# A nanobody against a bacterial OmpR/PhoB-type domain

The nanobody covered a surface of the target, a bacterial OmpR/PhoB-type domain-containing protein, made up of an N-terminal strand, neighbouring helices and the C-terminal tail. Nothing was tested at the bench: all structures and effects on binding were computed.

Target: MNGLVIDKGRHRVTLHGLELQLTMTEFGILTLLAEKQGWVFSRQQIIDAVRGYDFLVTPRAVDVQIFGLRKKLGDFGTMIETVRGMGYRFKSQEEGNDSL

Starting nanobody: QVQLQESGGGLVQPGGSLRLSCAASGRISSNASMSWFRQAPGKEREFVAVAYGGGGKPFYADSVQGRFTVSRDDAKNTVYLQMNSLKPEDTAVYYCAILQLINGITILLYWGQGTQVTVSA

Computed backbone of the complex, before any changes:
């Protein structure tokens, strides 16, 4: 169990065994994207999903959050893709997306 | 939503064996992985073993390699942990967890309530 580990129940994220210090907004974005890999979320959809964690809720604020999140994710930062004109997604896995 | 209940814990002498079970209530994805973690007093919760969704070889923490065997019964939504050659260092609360493994990313979705395993001389 190395790599990126997202613990939803304990609100904890580790990268290669080291705990990442994510804001609640960053954690919310990460979990939204990682749970529906391949799905493009518009900036507004991201705002709606993390509403209540941060008062700075604009489309440009989403871009800043994604930039910071990518940096914190290290080698996994590239898994968050910009889809120009549409929004952001986590890179899709091949067939067999998990959903619980 | 999904509830996990561990059983089979108890008190055992060094060198002994125990078999843990964890049944999931509710529906989980067929590709979900079922896993075991443990937490000793004063320590962080640590990975023990995982039985991957879709088959494949299980994966174990180095500390339990060769002594523990994880298995699953998909018809019963149940994961098992056979623990042999138990040592005092294995004393911990053992937790079942459902996780999703995608592109090298682990998402821990649900935790059980835990079952105590105590190995004492």
């Amino acid at each position: 169990m190395n790599g990126l580990v997202i613990d939803k129940g304990r609100h904890r994220v580790t990268l290669h065994g080291l705990e990442l210090q994510l804001t609640m907004t960053e954690f919310g974005i990460l979990t939204l994207l990682a749970e529906k890999q391949g799905w493009v979320f518009s900036r507004q959809q991201i705002i709606d999903a993390v509403r209540g964690y941060d008062f700075l809720v604009t489309p440009r604020a989403v871009d800043v959050q994604i930039f910071g999140l990518r940096k914190k994710l290290g080698d996994f930062g590239t898994m968050i893709e910009t889809v120009r004109g549409m929004g952001y997604r986590f890179k899709s896995q091949e067939e067999g997306n998990d959903s619980l | 939503q999904v509830q996990l209940q561990e059983s089979g814990g108890g008190l055992v002498q060094p060198g002994g064996s125990l078999r843990l079970s964890c049944a999931a209530s509710g529906r989980i994805s067929s590709n979900a992985s079922m896993s075991w973690f443990r937490q000793a007093p004063g320590k962080e919760r640590e990975f023990v073993a995982v039985a991957y969704g879709g088959g494949g070889k299980p994966f174990y923490a180095d500390s339990v390699q060769g002594r523990f065997t994880v298995s699953r019964d998909d018809a019963k939504n149940t994961v098992y942990l056979q623990m042999n050659s138990l040592k005092p260092e294995d004393t911990a609360v053992y937790y079942c967890a459902i996780l999703q493994l995608i592109n090298g990313i682990t998402i821990l979705l649900y935790w059980g309530q835990g079952t105590q395993v105590t190995v004492s001389a």

Residues are numbered sequentially along each chain, without an antibody numbering scheme. The binder's CDR3 ran alongside the target's strand, pairing backbones with Leu4, Ile6 and Lys8. Each step altered the binder's current lead, initially the starting sequence, and was compared with it.

## CDR3 along the N-terminal strand

Step 1 changed leucine 108 to asparagine. The leucine lay against the target's Val5 and Asp7, with backbone hydrogen bonds to Ile6 and Lys8. The resulting sequence was predicted to bind far more loosely and was dropped. It could not be placed reliably, perhaps because a polar amide covered the strand poorly.

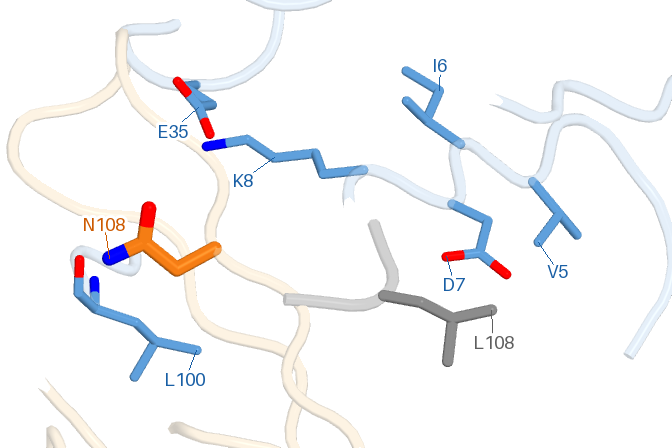
Leucine 108 to asparagine, overlaid on the lead's pose near target Val5 to Lys8, with the old side chain gray, the new one orange and target residues blue. Dashes in these pictures mark polar contacts in a single prediction; the text follows the consensus of the predictions, so the two can differ.

Step 2 changed leucine 109, which touched the target's Leu100, to isoleucine. This variant's modelled binding was far weaker than the lead's, and it was discarded. Its position on the target was uncertain, and the contacts did not explain why so conservative a substitution cost so much.

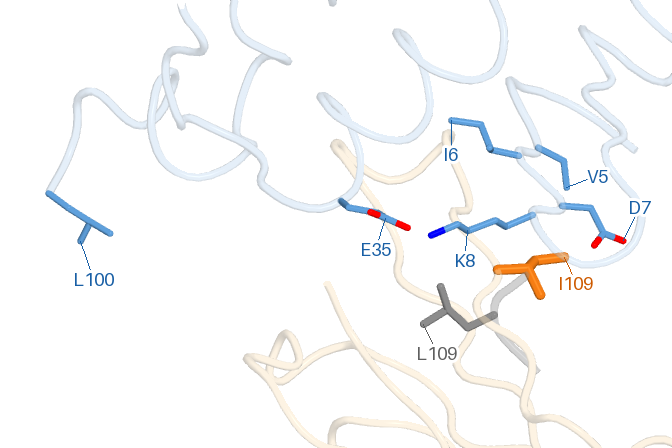
Leucine 109 to isoleucine, with target Lys8, Glu35 and Leu100.

Step 3 changed isoleucine 105, nestled among the target's Leu4, Phe76 and Phe90, to valine. The substitution was classed as enhancing predicted affinity and gave a new lead. Valine kept those neighbours and added Ile6. Hydrogen bonds also appeared from the binder's Ile102 backbone to target Gln37, and from its Asn103 to the target's Lys91 backbone. The smaller side chain may have let the loop settle better into this hydrophobic patch.

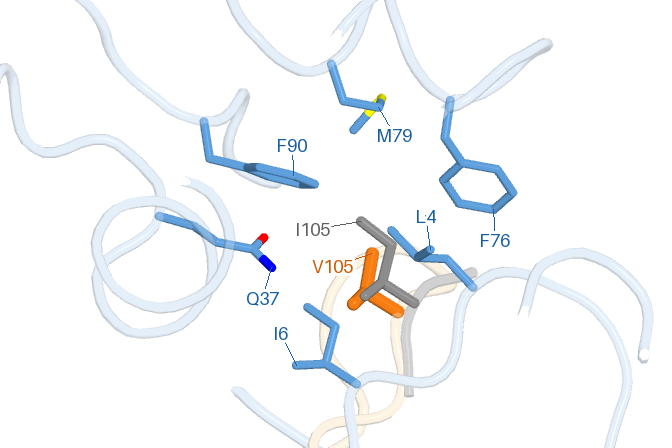
Isoleucine 105 to valine, with target Leu4, Ile6, Phe76 and Phe90.

Step 4 combined leucine 101 to isoleucine with leucine 108 to glutamate. In this lead, Leu101 had no steady partner, while Leu108 paired with the strand and touched the target's Asp7. With both substitutions, affinity was expected to fall sharply, so the lead stood. No dependable complex emerged. A carboxylate beside Asp7 was a plausible cause, though neither change was tried alone.

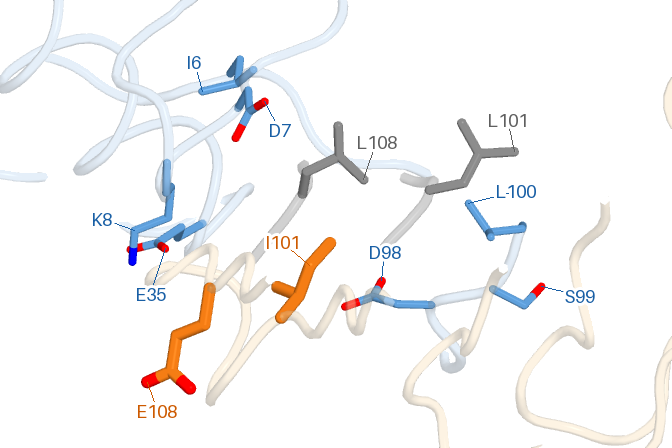
Leucine 101 to isoleucine and leucine 108 to glutamate, overlaid on the lead's pose near target Asp7 and Leu100.

Step 5 changed the same leucine 108, beside the target's Asp7, to threonine. The variant probably bound much worse, according to the model, and was set aside without a trustworthy placement. Threonine generally suits strands, but here it may have been too small or too polar.

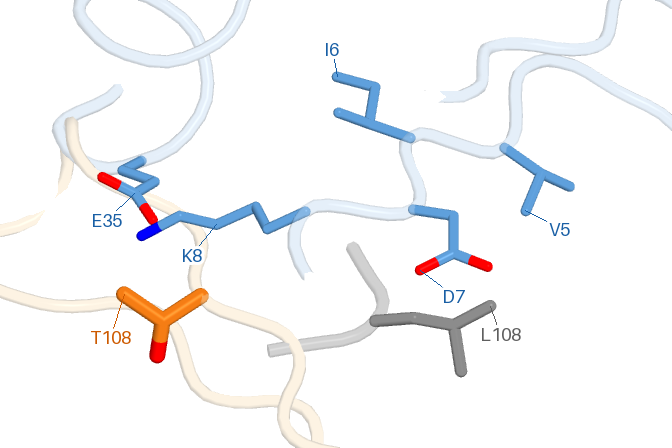
Leucine 108 to threonine, overlaid on the lead's pose near target Val5 to Lys8.

Step 6 repeated leucine 108 to asparagine at that strand contact, now with Val105 present. This sequence too was predicted to bind far more loosely and was rejected. Its placement was again unresolved, suggesting that the backbone pairing depended on a suitable side chain.

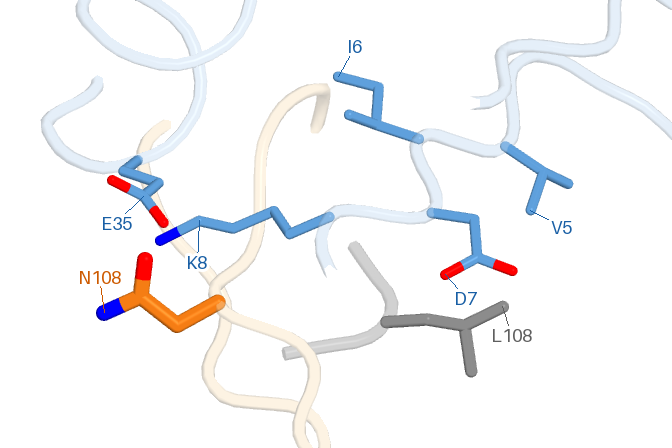
Leucine 108 to asparagine, overlaid on the lead's pose near target Ile6, Asp7 and Lys8.

## The CDR3 turn and the edge of the interface

Step 7 changed asparagine 103 to tyrosine. The asparagine hydrogen-bonded to the target's Lys91 backbone and rested against Gln93. Computed binding was weaker than that of the lead, which was retained. Tyrosine still touched Gln93 but lost the hydrogen bond, probably because its long ring could not put a polar group where the short amide had been.

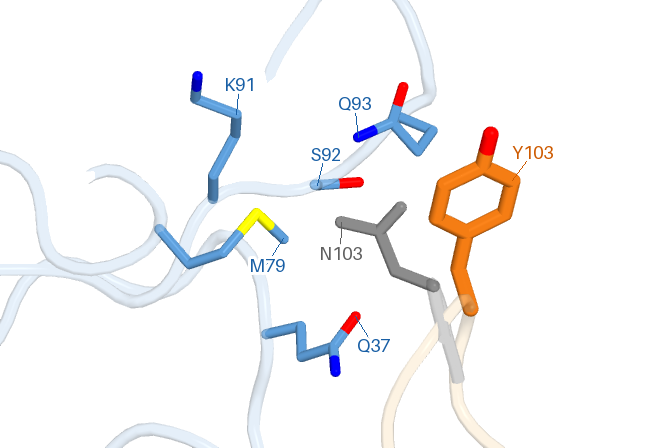
Asparagine 103 to tyrosine, with target Lys91 and Gln93.

Step 8 changed asparagine 31, a CDR1 residue with no persistent target contact, to aspartate. The prediction classed this as roughly neutral, and it was not adopted. Aspartate found no steady partner either, which would explain why the added charge mattered little.

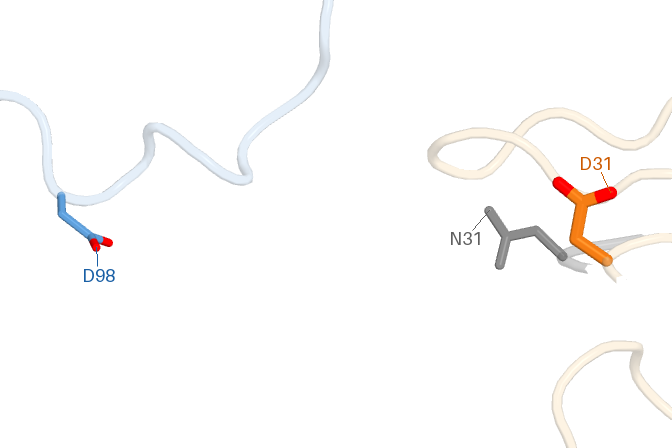
Asparagine 31 to aspartate, with target Asp98.

Step 9 paired asparagine 103 to serine with leucine 109 to glutamate. Asn103 held the target's Lys91 backbone, whereas Leu109 only grazed Lys8 and Glu35. Affinity was expected to drop steeply, and neither substitution was kept. No credible binding arrangement was found. Serine may have been too short for the hydrogen bond, or glutamate repelled by Glu35; the effects could not be separated.

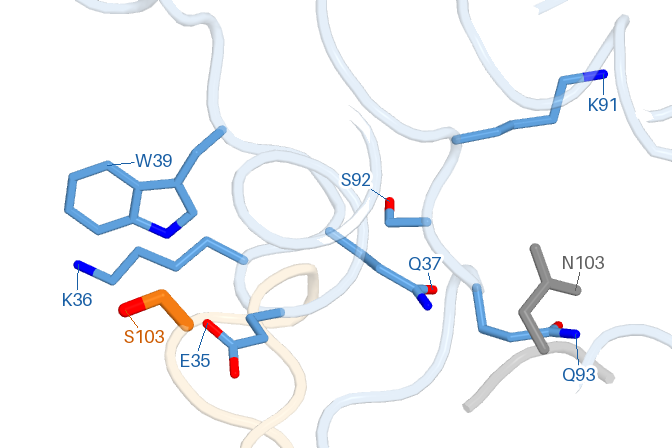
Asparagine 103 to serine, overlaid on the lead's pose near target Gln37, Lys91 and Gln93.

## The hydrophobic patch, the strand and their flanks

Step 10 changed valine 105, surrounded by the target's Leu4, Ile6, Phe76 and Phe90, to aspartate. The variant was predicted to bind much worse and was abandoned. The model could not dock it convincingly, most likely because burying a charge among nonpolar side chains is costly.

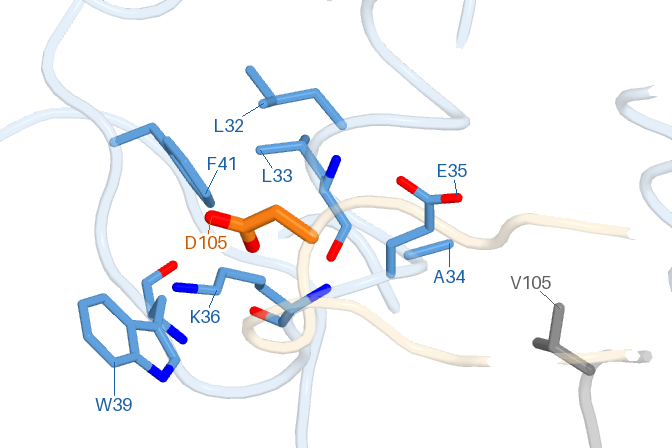
Valine 105 to aspartate, overlaid on the lead's pose, with target Leu32 to Lys36, Trp39 and Phe41.

Step 11 changed leucine 108, still paired with the strand and touching the target's Asp7, to isoleucine. This sequence was predicted to bind more tightly and became the current lead. Isoleucine preserved the backbone bonds and the Asp7 contact and regained target Val5, although the binder's Val105 lost touch with Ile6. Branching at the beta carbon favors strands, but threonine shares that feature, so nonpolar bulk was probably needed too.

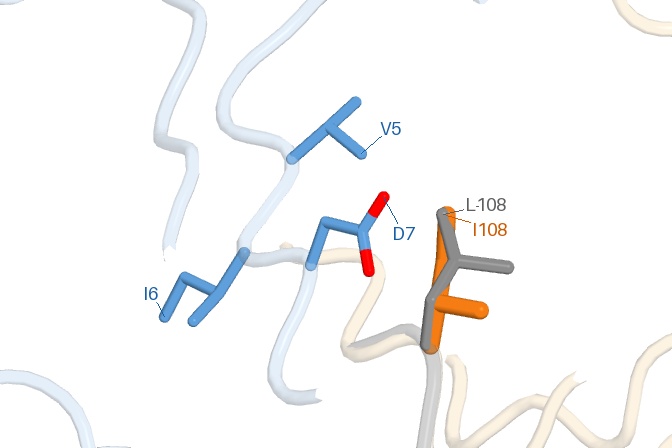
Leucine 108 to isoleucine, with target Val5, Ile6 and Asp7.

Step 12 revisited asparagine 103 to tyrosine. The asparagine now touched the target's Met79 as well as Gln93 and still bonded to the Lys91 backbone. Modelled binding again fell below that of the lead, which stayed. Tyrosine kept only Met79, and the binder's Ile107 lost contact with target Glu35. The missing hydrogen bond, common to both tyrosine variants, was the likeliest reason.

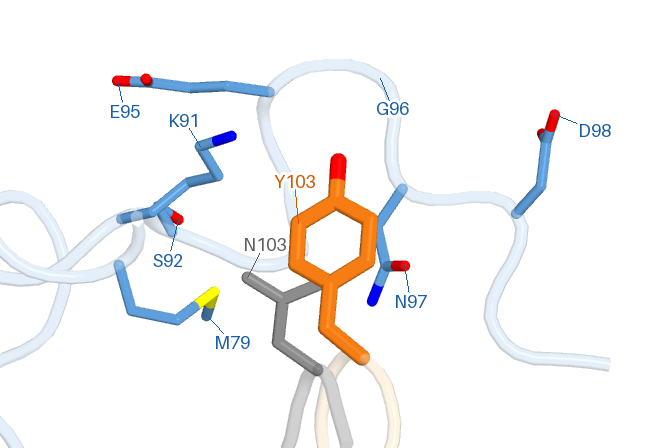
Asparagine 103 to tyrosine, with target Met79, Lys91 and Ser92.

Step 13 combined threonine 106 to leucine with isoleucine 107 to aspartate. Thr106 paired with the target's Leu4 and Ile6 backbones and touched Met1 and Val5; Ile107 sat among Ile6, Lys8, Ala34 and Glu35. The pair was classed as greatly reducing predicted affinity and was dropped. With no reliable structure, blame was uncertain, but aspartate would have brought negative charge into a partly nonpolar site beside Glu35.

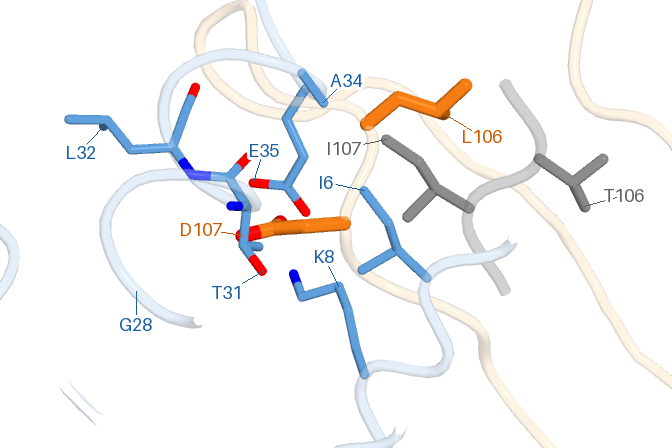
Threonine 106 to leucine and isoleucine 107 to aspartate, overlaid on the lead's pose near target Ile6, Lys8, Ala34 and Glu35.

## The start of CDR3 and the C-terminal tail

Step 14 joined leucine 101 to isoleucine with isoleucine 102 to arginine. Leu101 only brushed the target's Met1, while Ile102 touched Gln37 and Gln93 and bonded to Gln37 through its backbone. Affinity was expected to rise, and both substitutions entered the lead. Ile101 lay against the target's Asp98, Ser99 and Leu100. Arg102 held on to Gln37, left Gln93, touched Asp98 and hydrogen-bonded to Ser92.

Elsewhere, the binder's Phe47 and Val50 met target Leu100, its Gln100 bonded to the target's Ala34 backbone, and its Thr106 lost target Met1. A better grip on the tail may explain the gain, but neither substitution could be credited alone.

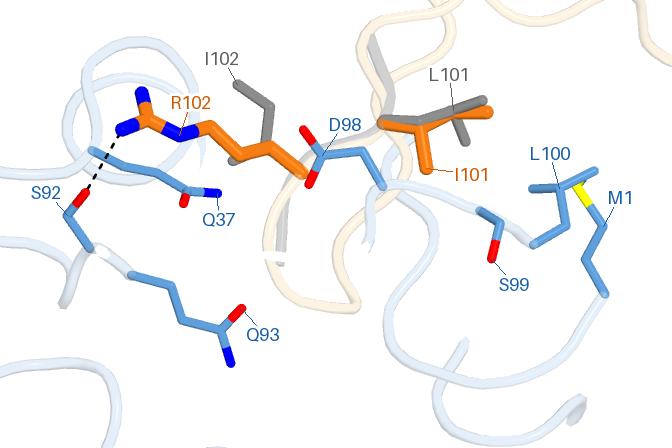
Leucine 101 to isoleucine and isoleucine 102 to arginine, with target Gln37, Ser92 and Asp98 to Leu100.

Step 15 changed glutamine 100, hydrogen-bonded to the backbones of the target's Ala34 and Glu35, to lysine. The variant was predicted to bind about equally well, and glutamine stayed. Lysine kept only the bond to Glu35; its charge near that acidic residue may have offset the loss.

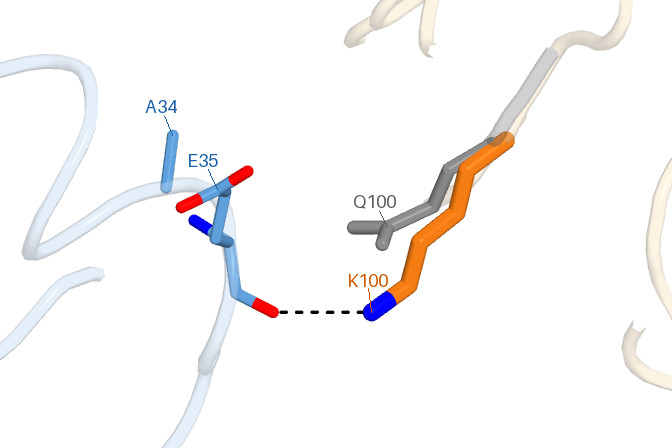
Glutamine 100 to lysine, with target Ala34 and Glu35.

## The patch and strand together

Step 16 combined valine 105 to leucine with isoleucine 108 to glutamate. Val105 touched the target's Leu4, Phe76 and Phe90, and Ile108 lay over Val5 and Asp7 while pairing with the strand. This sequence was predicted to bind far more loosely and was not kept. The binder took a different pose: Leu105 left the patch to pair with the target's Lys8 backbone, and Glu108 touched only Val5. Glutamate 108 was again suspect, though leucine's shape may have contributed.

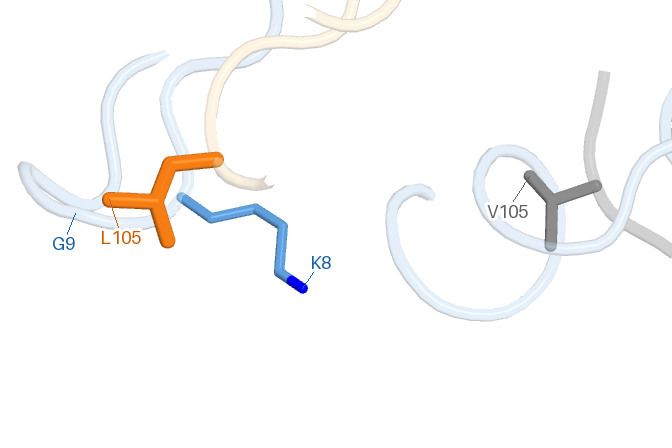
Valine 105 to leucine, with the old binder overlaid on the new pose near target Lys8 and Gly9.

## What the target wants

The best design came from step 14 and carried Ile101, Arg102, Val105 and Ile108. Its interface was modelled with confidence, and its predicted binding was far better than the starting nanobody's.

Final nanobody: QVQLQESGGGLVQPGGSLRLSCAASGRISSNASMSWFRQAPGKEREFVAVAYGGGGKPFYADSVQGRFTVSRDDAKNTVYLQMNSLKPEDTAVYYCAILQIRNGVTIILYWGQGTQVTVSA

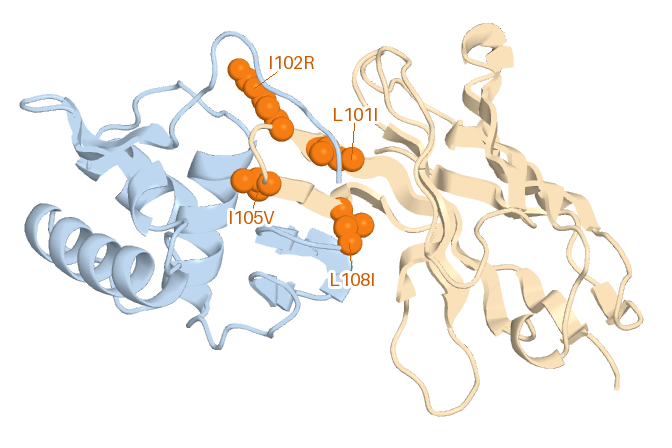
The final complex, with the target pale blue, the binder pale orange and side chains that differ from the start as orange spheres.

The predictions favored a CDR3 that paired with the target's Leu4, Ile6 and Lys8 backbones and presented compact hydrophobic side chains. In the binder, that meant valine at 105 for the patch around target Phe76 and Phe90, and isoleucine at 108 over target Val5 and Asp7. Thr106, Ile107 and Leu109 were best left alone, although the first two were only changed together.

Beyond the strand, the predictions favored the short amide of Asn103 for the target's Lys91 backbone, and Ile101 together with Arg102 against its tail. Binder position 100 accepted glutamine or lysine, both hydrogen-bond donors, and position 31 was indifferent to aspartate. They argued against polar residues at 108, tyrosine at 103, isoleucine at 109 and acidic side chains along binder positions 105 to 109, where every variant introducing one fared far worse.